# Mutational analysis of a minibinder against a rhodanese-like domain-containing protein

The target is a rhodanese-like domain-containing protein from Flavobacteriales.

Target sequence: MQTISPTELKAVINNSDIQIIDVREPYEFEDNNIGGINIPLDEVLNSVDKIDTNKKVIFCCQSGKRSSAIIMTLERKFKLENLHSLQGGVTAFIES

Starting binder sequence: LEPLREMIQMTKEIIALLKRLKAAKRRKGKLTGQKAENYDTMIEAVQMKHAETIRALAVAIANQ

Structure prediction before any mutation:
Amino acid sequence: MQTISPTELKAVINNSDIQIIDVREPYEFEDNNIGGINIPLDEVLNSVDKIDTNKKVIFCCQSGKRSSAIIMTLERKFKLENLHSLQGGVTAFIES
Amino acid sequence: LEPLREMIQMTKEIIALLKRLKAAKRRKGKLTGQKAENYDTMIEAVQMKHAETIRALAVAIANQ
């Protein structure tokens, strides 16, 4: 499983070849976020068509743990590649 | 020695992840239908990754 640091993400965040997917609940996303789209964790597996496999996909949650679970699942069950977990989640990105 | 430490740390992180995922499922109460299946699918994937990490760790230890 691949990861991306907040520093690395900030360097490429305005690049059109990345996709940010926030797996937190809608109220968390509305409170603060770093962009991208919001797909709650328990809906991602039935929303795979929203994942752009031609891009570098960045999954994030509050601290990075929930995003790791969904990436492992997508890699094993759907054989998806180029999926990254944001180290430290939204919290680390905003504080960096 | 450094690769072995990294594998031990990875194992600890996967165990913690599995515990959080199971707790998250419990906090949502009695899930039914597709959402319950999605949690079970994620739990299974993390469990399989855990088993893979344990096997790799056992091999690494045997090669010490």

All structures and binding effects described here are computational predictions, and none is an experimental measurement.

## V46L

The mutation V46L, in the binder's second helix, is predicted to improve binding. Valine touches target A69, whereas the longer leucine also reaches target M72, which binder K49 no longer meets. Fuller coverage of this nonpolar patch may explain the gain, although binder R20 now sits near the similarly charged target R66. The variant becomes the parent sequence, on which further mutations are made.

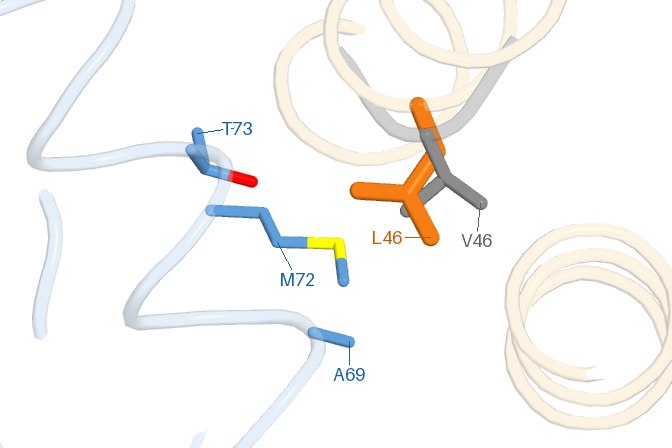
Binder mutation V46L, with the old side chain in gray, the new one in orange, and target A69, M72 and T73 in blue. Throughout, dashed lines are the polar contacts of just the one model drawn; the description keeps to bonds found in a majority of the models.

## K12G, R20E and L46V

Combining K12G and R20E in the first helix with the reversion L46V gives much stronger predicted binding. Binder E20 keeps the contact that arginine made with target K65 and forms a salt bridge with target R66, replacing a likely repulsion with an attraction. Position 12 has no stable target contact as lysine or glycine, and the restored valine gives up target M72, which binder K49 regains.

The charge reversal is the most plausible source of the gain, but no variant separates it from K12G. This variant is the new parent sequence.

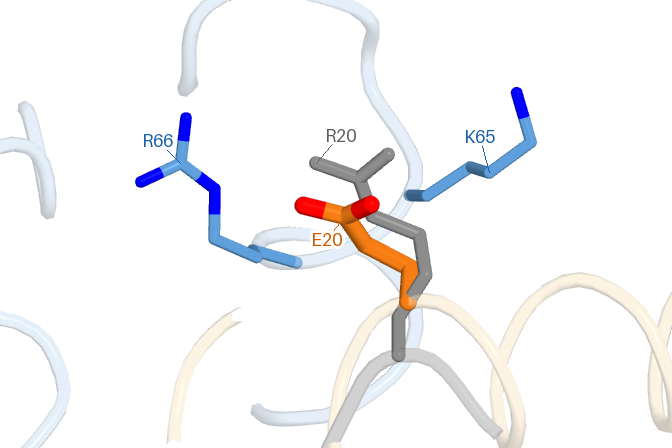
Binder mutation R20E beside target K65 and R66.

## R27N

The first-helix variant R27N is predicted to bind worse than the parent sequence and is dropped. Binder R27 lies near target R66, while asparagine makes no lasting contact with the target. Removing a positive charge from beside another might be expected to help, so the contacts do not explain this result.

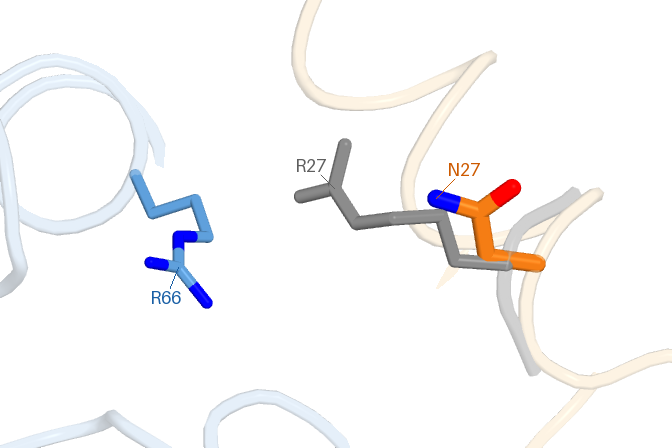
Binder mutation R27N with target R66.

## K28R

K28R, also in the first helix, comes out far behind in the prediction. Binder K28 forms salt bridges with target E25 and D42, but arginine holds neither despite carrying the same charge. Binder L17 also loses target K65 and S68, and binder E20 fits less closely against target R66, although binder M42 gains target A69. The bulkier end of arginine may fit this acidic site poorly and disturb the seating of the helix. Lysine is retained.

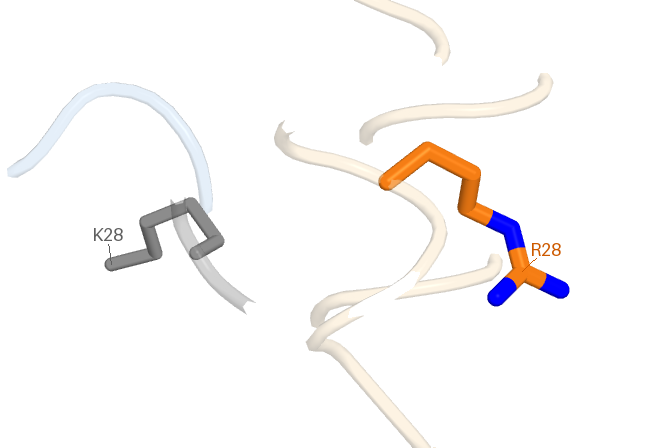
Binder mutation K28R, with the old binder laid onto the new pose and no target residue near enough to draw.

## L17W

L17W is predicted to be neutral. In the first helix, binder L17 rests against target K65, S68 and M72, while tryptophan meets target L41, K65 and R66 in a shifted pose. Binder T11 now reaches target M72, and binder I14 and L18 reach target A69, but binder E20 loses target K65 and R66, including its salt bridge. The new nonpolar contacts may roughly offset that loss. The parent sequence is unchanged.

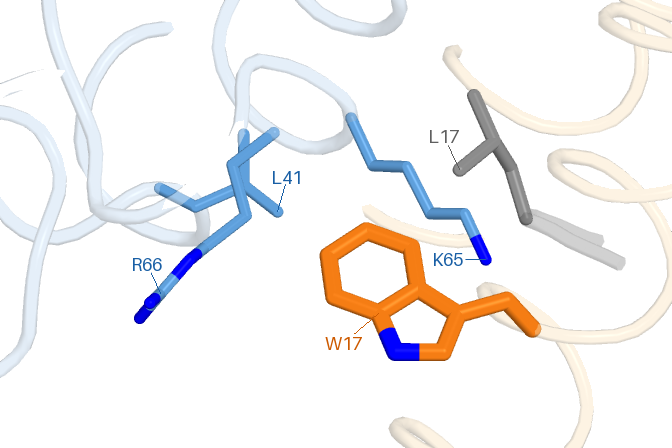
Binder mutation L17W among target L41, K65 and R66, with the old binder laid onto the new pose.

## N38Y, M42N and M48D

The second-helix combination of N38Y, M42N and M48D is predicted to be strongly deleterious and is discarded. In the parent sequence, binder N38 hydrogen-bonds to target N46 and the backbone of target D42, and lies against target L45. Binder M42 nestles among target L41, I70 and T73, and binder M48 leans on target R76.

The variant cannot be placed reliably on the target, so its contacts are unknown. Tyrosine may be too large to preserve the hydrogen bonds, asparagine too polar for a largely hydrophobic site, and aspartate too short to lie along the arginine. Their individual effects cannot be separated.

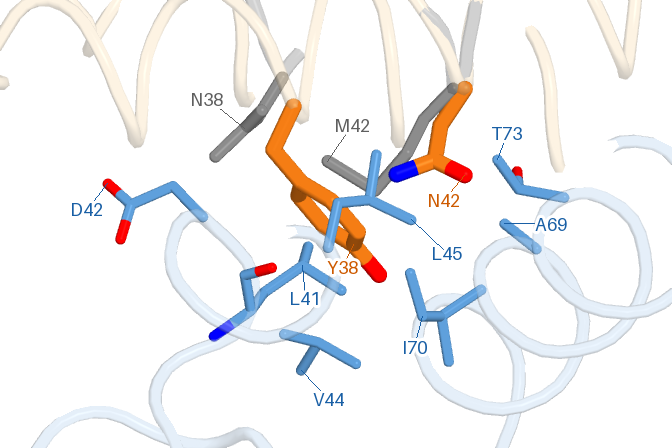
Binder mutations N38Y and M42N laid onto the earlier design's pose, with target residues including L41, D42, L45, I70 and T73.

## G33P

The variant G33P is predicted to bind better and becomes the parent sequence. Neither glycine nor proline at this second-helix position holds a target contact, but the pose shifts. Binder T11 gains target M72, binder I14 gains target A69, and binder E13 forms a salt bridge with target K65. In exchange, binder L17 leaves target S68 and M72, and binder E20 leaves target K65.

Proline restricts the backbone and is often well accommodated near the start of a helix. It may therefore act indirectly, by altering how the helices are presented to the target.

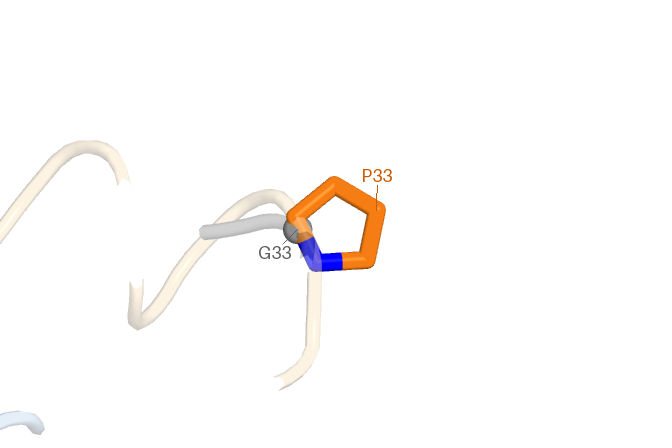
Binder mutation G33P, with no target residue close enough to be shown.

## L18R

Predicted binding is much weaker with L18R in the first helix. Binder L18 touches target A69, whereas arginine finds no stable partner. The recently gained contacts of binder T11 and I14 disappear, as does the E13 salt bridge. Instead, binder E13 simply rests against target K65 and S68, and binder M10 meets target M72. A long, charged side chain probably suits this nonpolar surface poorly and displaces its neighbors. The parent sequence keeps leucine.

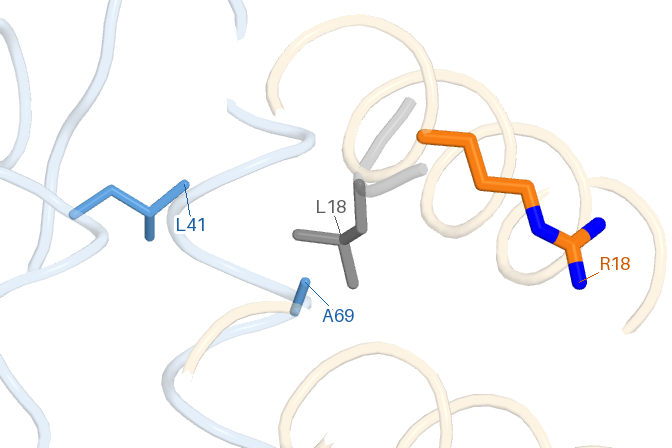
Binder mutation L18R near target L41 and A69.

## K35H

K35H, in the second helix, ranks about level with the parent sequence and is not adopted. Histidine preserves lysine's contact with target D42 but lacks its salt bridge to target E43. That bridge appears to contribute little, as is common for charge pairs that compete with water.

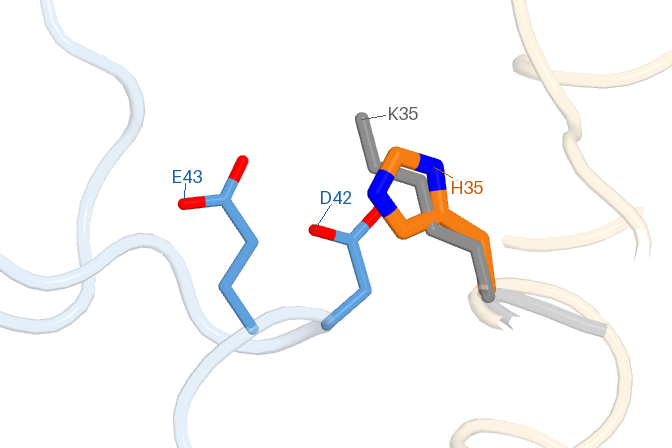
Binder mutation K35H beside target D42 and E43.

## M42G, V46S and E52R

Together, M42G, V46S and E52R rank far worse, and none is kept. In the parent sequence's second helix, M42 contacts target L41, I70 and T73, V46 covers target A69 and M72, and E52 forms a salt bridge with target R76. The prediction yields no dependable arrangement for the variant.

Glycine and serine remove hydrophobic surface, and arginine puts a positive charge where a negative one was paired, so any of them could contribute. Both variants that replace binder M42 lose a reliable pose, which suggests that it matters without isolating its role.

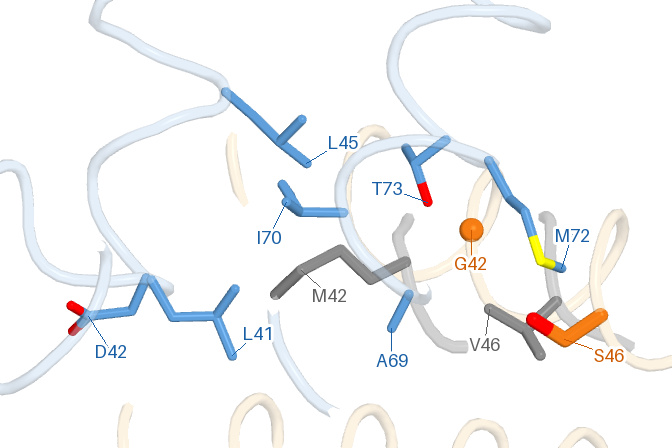
Binder mutations M42G and V46S with target residues including L41, A69, I70, M72 and T73.

## K35Q, A45V and M48E

The second-helix mutations K35Q, A45V and M48E leave predicted binding essentially unchanged. Binder Q35 trades the salt bridge with target E43 for a hydrogen bond to target D42. Where binder A45 touches only target T73, valine also reaches target M72, R76 and K77. Binder E48 turns methionine's contact with target R76 into a salt bridge. These changes may be individually small or may cancel, and the parent sequence stands.

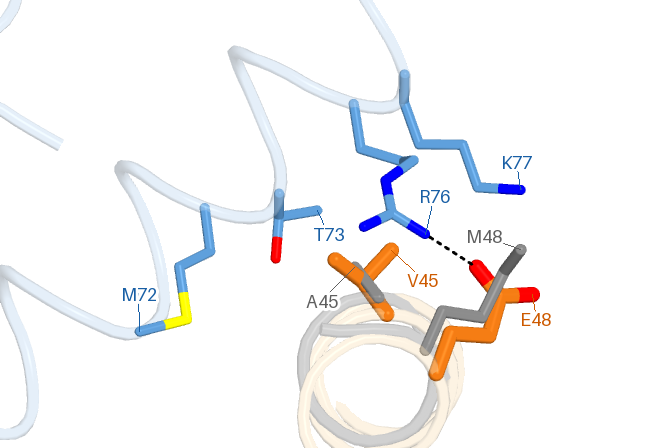
Binder mutations A45V and M48E facing target M72, T73, R76 and K77.

## M10F, K35M and A45V

A variant carrying M10F, K35M and A45V comes out even in the prediction and is not carried forward. Binder M10, in the first helix, only grazes target M1 and M72, while phenylalanine settles against target S68. Binder M35 keeps target D42 without the bridge to E43, and binder V45 again extends from target T73 to M72, R76 and K77. Binder E13 and I14 draw against target K65, while binder T11 loses target M72. Broader contact again brings no net advantage.

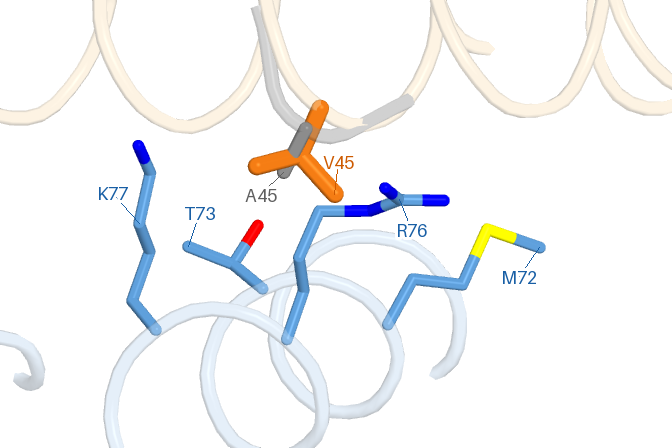
Binder mutation A45V amid target M72, T73, R76 and K77.

## K25H

The first-helix mutation K25H is predicted to be neutral, and lysine stays. In this parent sequence, binder K25 forms salt bridges with target E25 and D42, residues that histidine only brushes. This tolerance contrasts with K28R, which lost bridges to the same target residues in an earlier parent sequence. The penalty there may thus have involved more than the lost charge pairing.

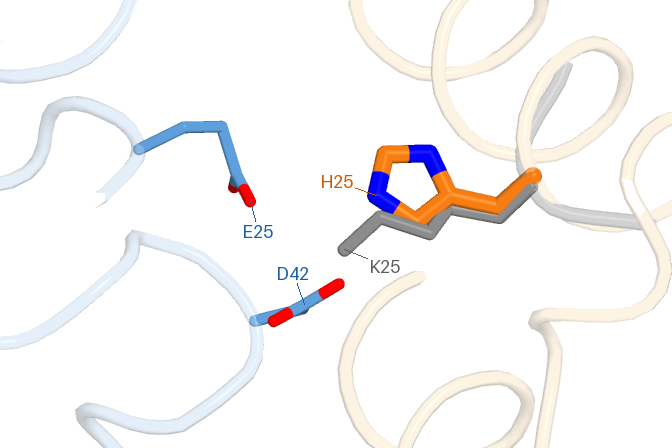
Binder mutation K25H near target E25 and D42.

## E13K

E13K is predicted to bind about as well as the parent sequence, which is retained. Glutamate at this first-helix position forms a salt bridge with target K65, whereas lysine has no persistent contact and may simply turn toward solvent. Tolerance of a full charge reversal suggests that this bridge is not the main reason for the gain with G33P.

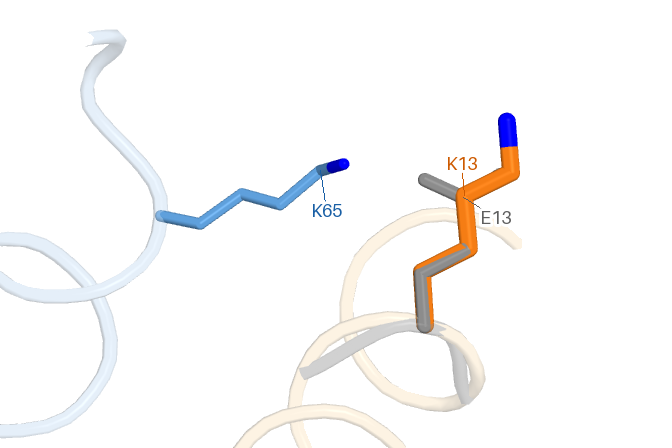
Binder mutation E13K with target K65.

## M10R

M10R makes little difference to predicted binding and is not adopted. Arginine replaces methionine's marginal contacts with target M1 and M72 by a hydrogen bond to target S68. The cost of taking polar groups out of water may offset that bond, or binder position 10 may be too peripheral to matter.

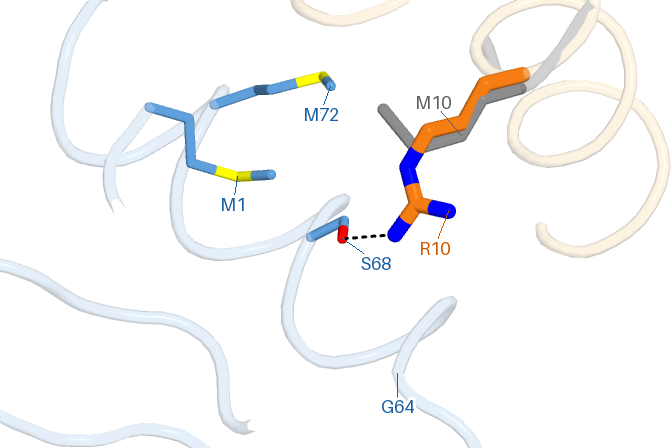
Binder mutation M10R with target M1, G64, S68 and M72.

## M48E

On its own, M48E ranks about the same as the parent sequence. Methionine lies along target R76, while glutamate forms salt bridges with target R76 and K77. Target K77 also exchanges its contact with binder T41 for one with binder A45. Charge pairing and nonpolar contact seem to serve similarly here, and methionine remains.

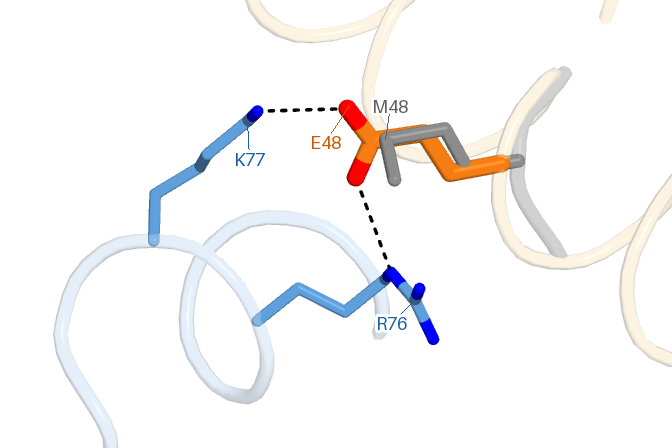
Binder mutation M48E beside target R76 and K77.

## G12K, A45V and I61E

The combination of G12K, A45V and I61E is predicted to be neutral and is not kept. Binder positions 12 and 61, in the first and second helices respectively, have no stable target contact before or after mutation. Binder V45 adds target M72, R76 and K77 to alanine's contact with T73. Binder I14 gains target K65, while binder E44 loses its salt bridge with target K77. Restoring K12 without evident cost supports R20E as the source of the earlier gain, though the accompanying mutations could mask an effect.

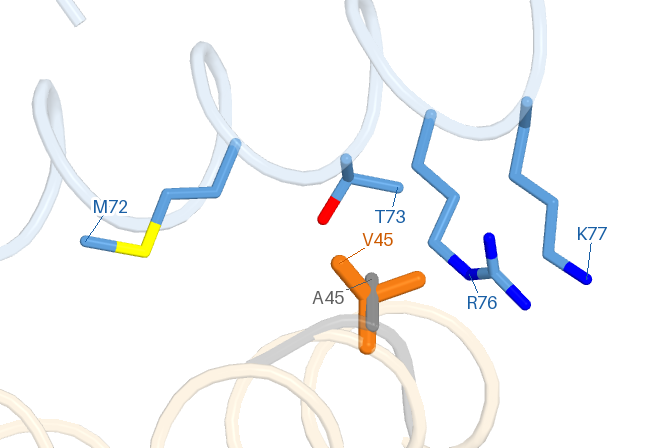
Binder mutation A45V against target M72, T73, R76 and K77.

## The design carrying K12G, R20E and G33P

The best design overall carries K12G, R20E and G33P. It is predicted to bind far better than the starting sequence, and its interface is modelled with confidence.

Final binder sequence: LEPLREMIQMTGEIIALLKELKAAKRRKGKLTPQKAENYDTMIEAVQMKHAETIRALAVAIANQ

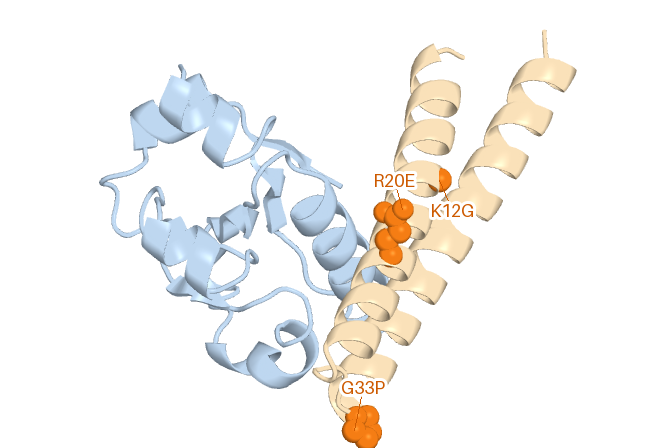
The final complex, with the target in pale blue, the binder in pale orange and the side chains that differ from the start as orange spheres.

The predictions favor a binder that covers the target's L41, A69, I70, M72 and T73 with nonpolar side chains. Binder M42 and V46 provide these from the second helix, supported by I14 and L18 from the first. Leucine at position 46 also ranks better than valine in the starting sequence. Beside this core, the modelled interface uses a compact hydrogen-bonding residue at binder position 38 and acidic residues at 44 and 52, which face target K77 and R76, although none is tested alone. Proline is favored at binder position 33, as is, less certainly, glutamate over arginine at 20, even though E20 is not among the final design's main contacts.

The predictions disfavor arginine at binder positions 18 and 28, asparagine at 27, and combinations that strip hydrophobic side chains from the middle of the second helix. Binder positions 10, 13, 25, 35, 45 and 48 tolerate at least some substitution, but added contacts at these sites bring no predicted gain. Preserving the nonpolar core and the seating of the helices appears to matter more than accumulating salt bridges around them.